# Changing a nanobody against an aspartate/glutamate/uridylate kinase domain

The target is an aspartate/glutamate/uridylate kinase domain-containing protein from Gammaproteobacteria.

Target sequence: MSVIIIKLGGSLMRSAELSSWLKSINSVSINSNIIIVPGGGEFADSVRSLQKTHELGDVTAHKMALLAMCQYGYLLAGMNSKLYIVDGIDLLPSHLGKNVPLIWLPTALIDDDSEIAANWDFTSDSIALWLATKLSATKLVLVKSVELNDAKESIRNHINNHSIDQGFQKLSELYQGEILFFEKSQASNLLDLI

Starting nanobody, numbered sequentially like the target: QVQLQESGGGLVQAGGSLRLSCAASGSTFGLNSMDWDRQAPGKQRELVATINILGNAKYADSVKGRFTISRDNAKNTVYLQMNSLKPEDTAVYYCNALQIRLSGTLTRYWGQGTQVTVSS

This is the structural model for those sequences.
């Protein structure tokens, strides 16, 4: 059983392109196991602002950011009734193979202090890559707001631009599938991957 | 930290069956694969079977068709059903699990092992 992970970032949240992405995901799910990882979007922006205002510790802010991803996940499900929410990892196998795109909520990470009790920084991209590594996904699709010319250069630029996201760098070395960067207007190109 | 507890080993006649269990406890969220290895006296430890969280399994050639690995994610438990046992299957069987943290750090956890003895 193989899966494709598609991370829908915050840059899509208010864009006209979001509906196009959900349509394309529905189309490819007919022949592929699709798991959506929601970004944080504006919900995570509020977390960062409140962390600064109240001088919140990183553990608290990271838990709030994971909840922000859950809020975005419910927004996506509210926009398209064909998407099915799966809360946690243990239920993923039972929902795969049914031609239904799944939205994965990272709720189990919120309660696992050994993953969060870190002097390290991670993003929704790192969480998506971690899930891709854990599931041995064949493809991880990251939707970005800028056009990218080369997948390897795009991974290197992502790491360089997020110099504190060392988890993504280490996970990218472990992950054996393909990492693909799409610009937000390229929703129709998703069909070409299948 | 992850703790692994094996059970189900013992003495069985050739052609018989055993079912091993391995329960994982502690910080199990980050576990990627769960494996059974074995080590016969005087031999190197070898991988017997591996299973990922989706239930995709791989087997050593020496046990294909006779052994089945399975996983209950809700119980964080992995099983090894061993059928058509042969004296050469006699070994200590070790459960082990790979944890991949969000940081990318790898840790492998090992159980204490359970003895399987197959008499001719």

All structures and shifts in binding here come from computation, and none has been measured.

## I100K/L102G

What happens when CDR3 takes on I100K/L102G? Predicted binding is much weaker. Originally, the backbone of I100 hydrogen-bonds to the target's W130, while L102 nestles among target residues L109, E115, F122, I127 and W130. The candidate cannot be placed reliably. Stripping away leucine and adding a charge both seem ill suited to this oily patch, though their effects cannot be separated.

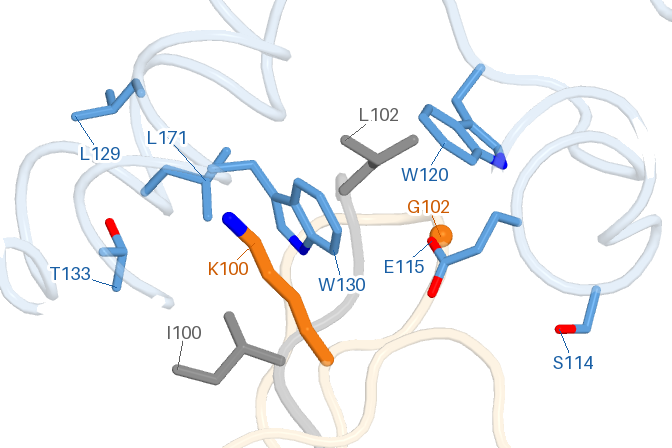
I100K/L102G overlaid on the earlier pose near target E115, W130 and T133, with old side chains gray, new ones orange and target residues blue. Throughout, dashed lines are the polar contacts of just the one model drawn; a bond that most other predictions lack is treated as absent in the text.

## I53E

Does I53E, in CDR2, suit the target's nearby K134? The candidate is predicted to bind worse. Glutamate forms a salt bridge with K134 but gives up isoleucine's contact with target I89, and framework N73 loses touch with target D90. Even with binder R101 newly paired to target E115, the charge apparently cannot replace a hydrophobic side chain here.

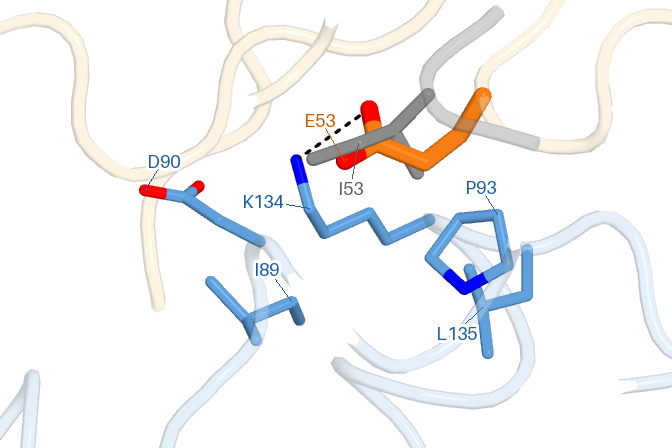
I53E beside target I89, D90 and K134.

## G104L

Is there room for G104L in CDR3? This candidate is expected to be a much weaker binder. Glycine only grazes the target's K170, L171 and L174, and with leucine no dependable binding arrangement emerges. The loop may need glycine's small size or unusual backbone freedom.

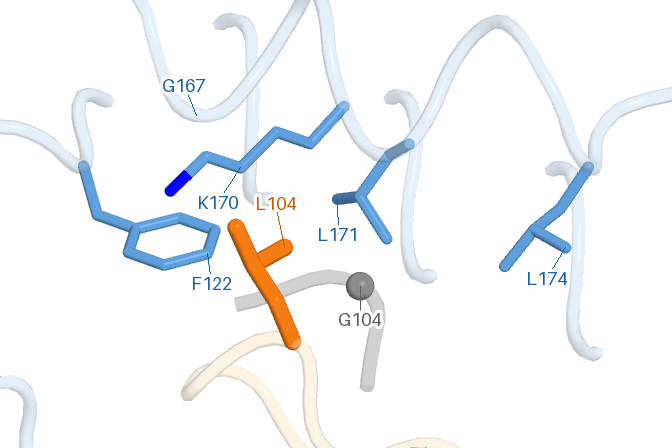
G104L near target K170, L171 and L174.

## Q99D

What does Q99D do in CDR3? Predicted binding is stronger, making this the best design so far. Glutamine had no lasting contact with the target, whereas aspartate forms a salt bridge with K134. The binder's N32 also gains a hydrogen bond to that lysine, I100 meets target T133, and R101 pairs with target D112. Unlike I53E, this change probably adds a charge pair without sacrificing a useful side chain.

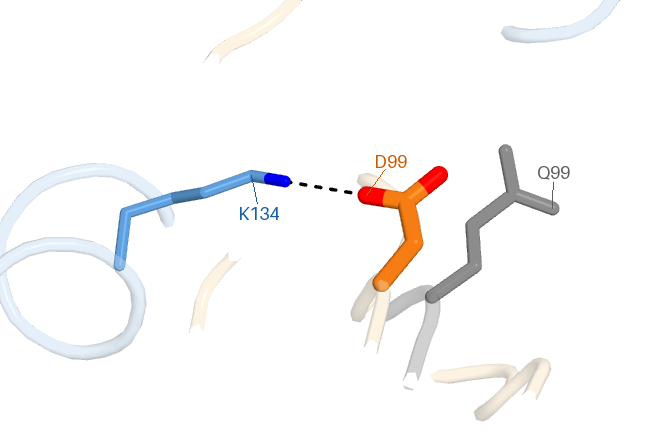
Q99D and the target's K134.

## L54H/N56G

With D99 carried forward, how does L54H/N56G fare in CDR2? It is predicted to bind worse. Histidine swaps leucine's hydrophobic contacts with target V3, L96 and L135 for a hydrogen bond to the L135 backbone. Glycine drops asparagine's contact and hydrogen bond with target M1. Either loss could be responsible.

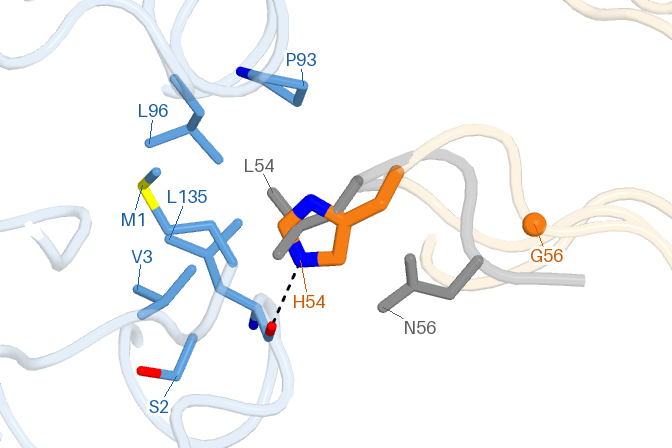
L54H/N56G among target M1, V3, L96 and L135.

## I100F

Can CDR3 accommodate the aromatic ring of I100F? Predicted binding is much weaker. Phenylalanine keeps the backbone hydrogen bond to target W130 and the contacts with T133 and L174, and it adds side-chain contact with W130 and L171. However, the binder's D99 loses its salt bridge to target K134, and N32 loses its hydrogen bond there. The ring may shift the loop enough to disrupt these polar interactions.

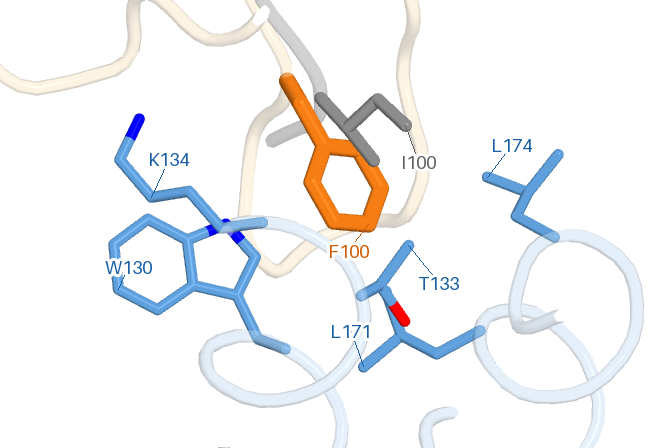
I100F with target W130, T133, K134, L171 and L174.

## I100N/G104K

What about making CDR3 more polar with I100N/G104K? The candidate is expected to be a far weaker binder. It replaces the isoleucine resting against target T133 and L174 and the glycine skirting K170, and no trustworthy complex is modelled. Lost hydrophobic contact, crowding or repulsion from K170 could each contribute.

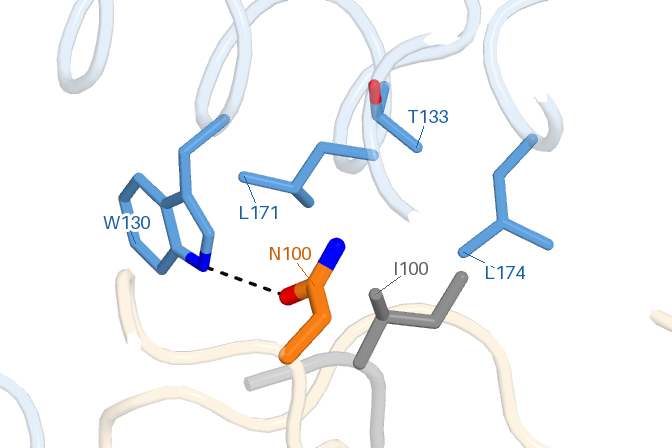
I100N near target W130, T133, L171 and L174.

## F29S

How much does F29S matter in CDR1? Predicted binding is about the same. Phenylalanine lies against target A108, L109 and D112, while serine instead hydrogen-bonds to target D90. The two interactions may roughly balance, and F29 stays.

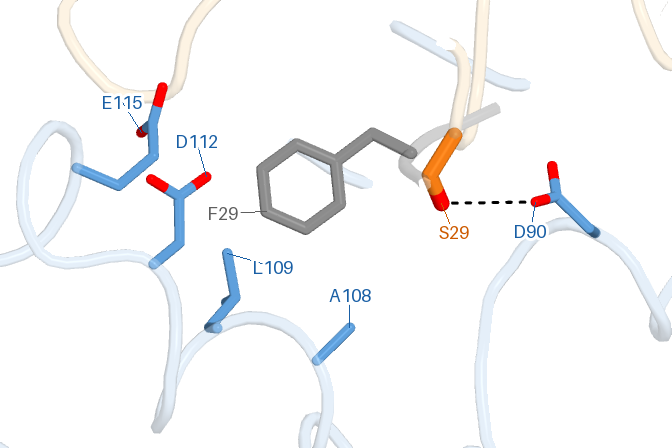
F29S with target D90, A108, L109 and D112.

## L54E/R101N

What follows from changing CDR2 and CDR3 together with L54E/R101N? The candidate is predicted to bind much worse, and its position on the target is uncertain. Glutamate puts a charge where leucine met target V3, L96 and L135. Asparagine cannot reproduce arginine's salt bridge to target D112. Both are plausible costs, but neither is isolated.

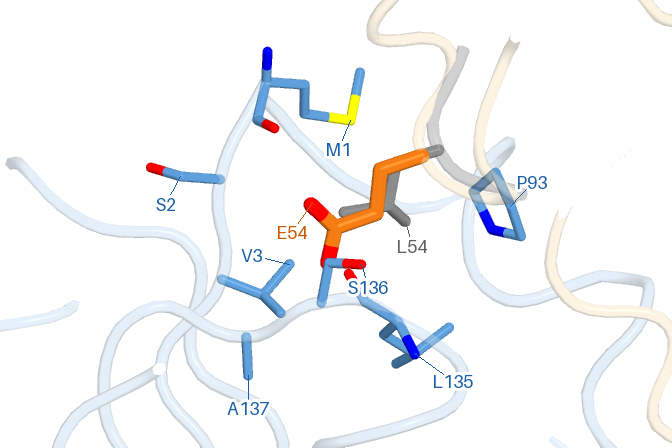
L54E overlaid on the earlier pose near target V3, P93 and L135.

## S103A

Does removing a CDR3 hydroxyl with S103A make a difference? Predicted binding is essentially unchanged. Serine only brushes target E115, Q166, G167 and K170, and alanine stays just as lightly in touch with the last three. The hydroxyl seems to contribute little, and S103 is retained.

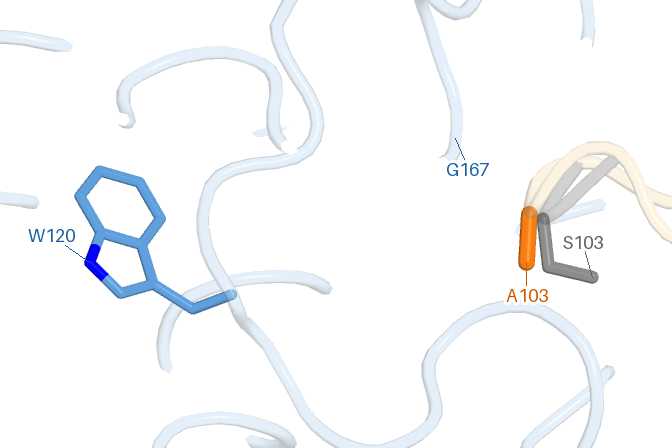
S103A near target W120 and G167.

## I53L

Does reshaping a CDR2 side chain with I53L register? The candidate is expected to be a stronger binder and becomes the best design so far. Isoleucine touched target I89 and L135, while leucine touches only L135. Meanwhile, binder N32 gains a hydrogen bond to the backbone of target T133. Leucine may let the loops settle more comfortably, though the contacts offer no clear explanation.

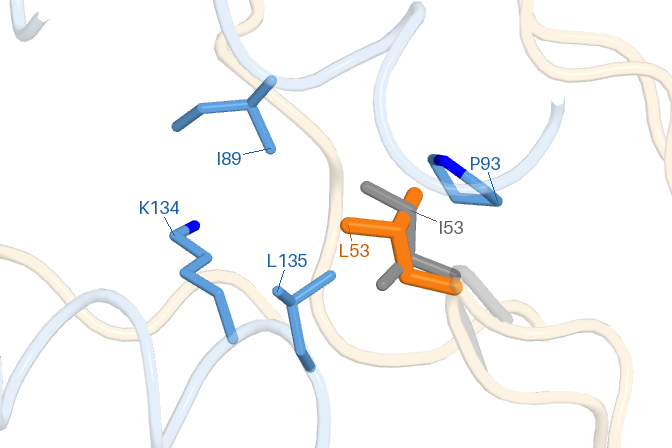
I53L among target I89, K134 and L135.

## R101P

In the design carrying D99 and L53, what does R101P do to CDR3? Predicted binding is weaker. Arginine forms salt bridges with target D112 and E115 and hydrogen-bonds to S114. Proline does none of this and merely skims target W130 and L171. Leaving the acidic patch without a partner is a likely cost, and proline may also constrain the loop.

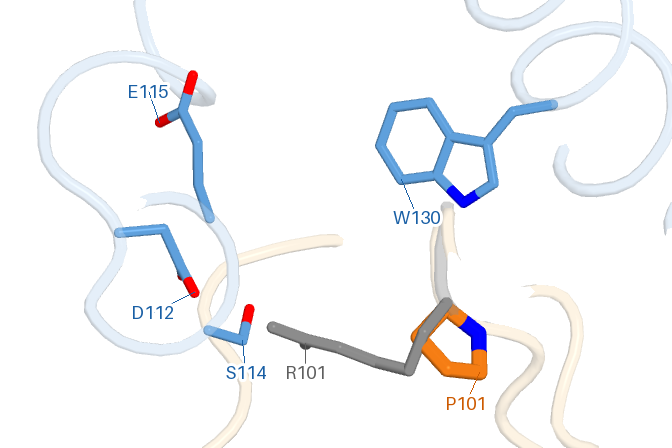
R101P with target D112, S114, E115 and W130.

## G104R

How does the long, charged side chain of G104R fare? It is predicted to bind far worse. Where glycine made only glancing contact, arginine forms a salt bridge with target D165 and leans on G167. But binder I100 and N32 both lose their contacts with target T133, suggesting that making room for arginine disturbs the neighboring interface.

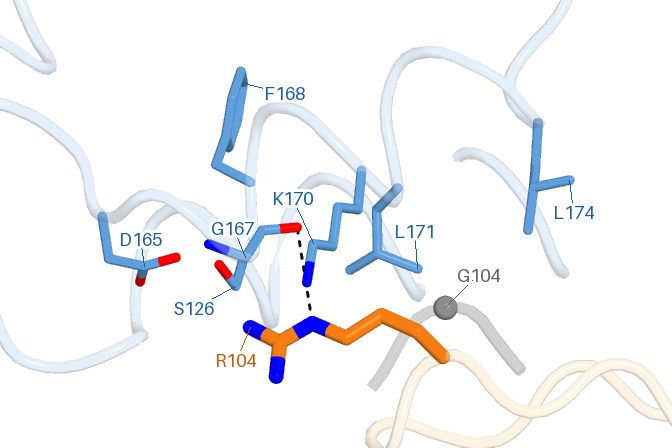
G104R near target D165, G167, K170 and L171.

## L102V

Can CDR3 manage with the shorter side chain of L102V? The candidate is predicted to bind about equally well. Valine preserves leucine's contacts with target F122, I127 and W130 and its backbone hydrogen bond to E115. A smaller hydrophobic residue appears sufficient, but with no clear gain, L102 remains.

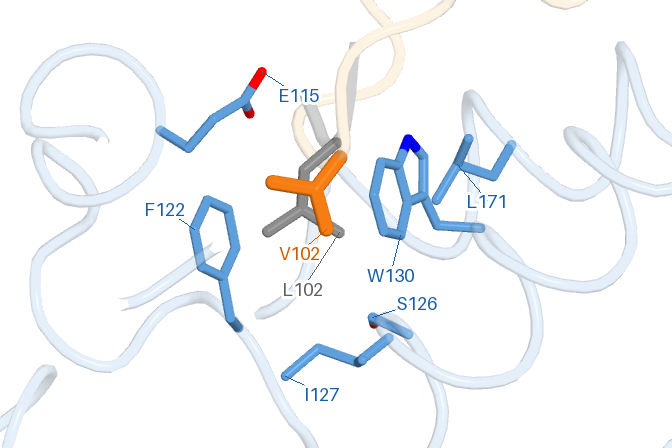
L102V among target E115, F122, I127 and W130.

## G104V

What about the compact branch introduced by G104V? Predicted binding is weaker. Valine rests against target G167, K170 and L171, making firmer contact than glycine does. Added contact again fails to help, which suggests that this position needs minimal bulk or a flexible backbone.

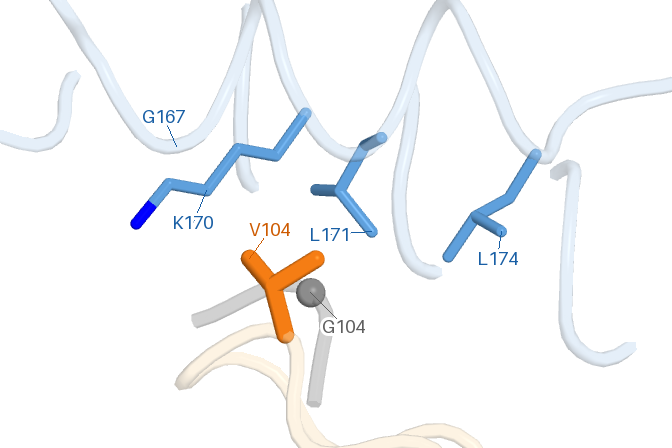
G104V beside target G167, K170, L171 and L174.

## L106Q/T107Y

How does the far end of CDR3 respond to L106Q/T107Y? This candidate is expected to be a stronger binder and is now the best design so far. Glutamine touches target L174, as leucine did, and neither threonine nor tyrosine at 107 engages the target consistently. The contacts do not explain the gain, and neither change can be credited alone.

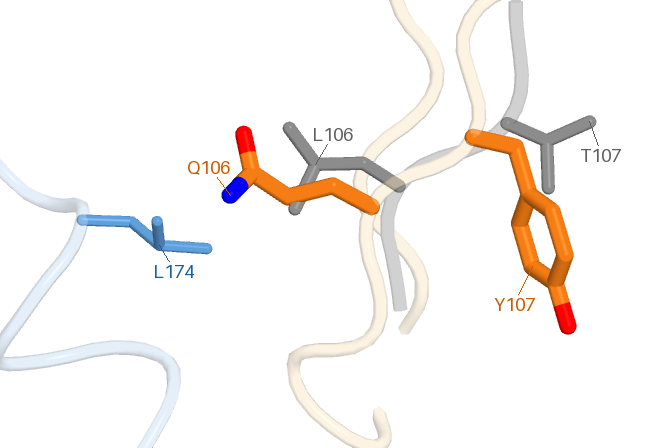
L106Q/T107Y near target L174.

## N52H

With Q106 and Y107 in place, what does N52H do in CDR2? It is predicted to bind worse. Asparagine is only in marginal contact with target S136. Histidine hydrogen-bonds to S136 and the backbone of target K134, and also touches L135. These added contacts leave the decline unexplained, though burying a polar ring can carry a cost.

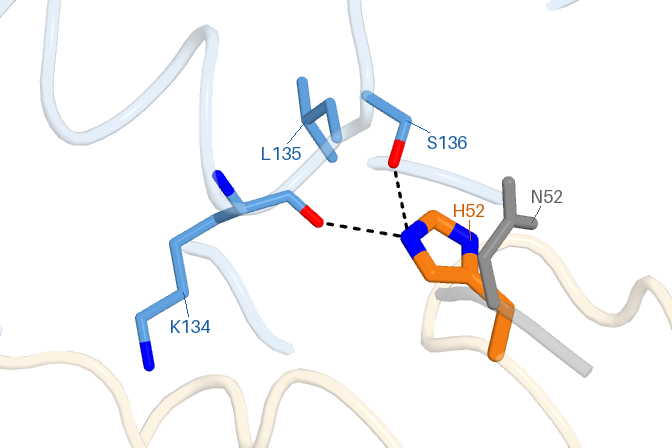
N52H with target K134, L135 and S136.

## The final design and what the target favors

The best design overall carries I53L/Q99D/L106Q/T107Y. It is predicted to bind much better than the starting nanobody, with a confidently modelled interface.

Final sequence: QVQLQESGGGLVQAGGSLRLSCAASGSTFGLNSMDWDRQAPGKQRELVATINLLGNAKYADSVKGRFTISRDNAKNTVYLQMNSLKPEDTAVYYCNALDIRLSGTQYRYWGQGTQVTVSS

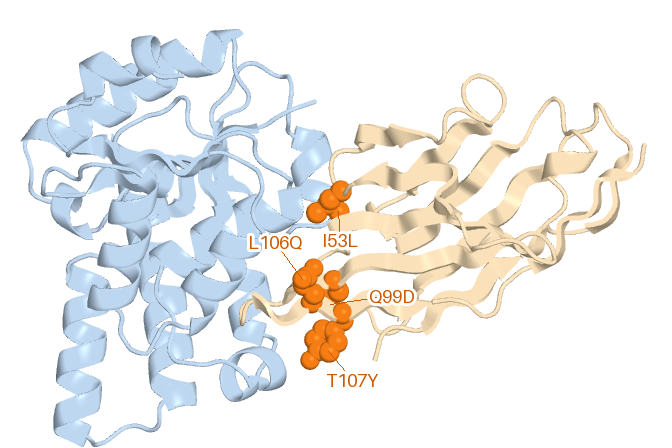
The final complex, with the target pale blue, the binder pale orange and side chains that differ from the start as orange spheres.

The predictions favor a CDR3 that combines modest hydrophobic side chains with well-placed charges. Binder I100 sits against target T133 and L174, with its backbone bonded to W130, while leucine or valine at 102 meets target F122, I127 and W130. On the charged side, binder D99 pairs with target K134, supported by a hydrogen bond from binder N32, and R101 faces the target's acidic D112 and E115.

In CDR2, the favored arrangement keeps N52, places leucines at 53 and 54 against target L135, and lets N56 reach the backbone of target M1. Further along the binder, Q106 and Y107 are favored as a pair, while positions 29 and 103 tolerate serine and alanine, respectively.

The predictions argue against replacing the binder's G104, or introducing phenylalanine at 100, proline at 101, glutamate at 53 or histidine at 52. Polar replacements at 54 and 100 also look unfavorable, although they appear only alongside other changes. On this surface, a new contact seems most useful when it leaves the surrounding interactions intact.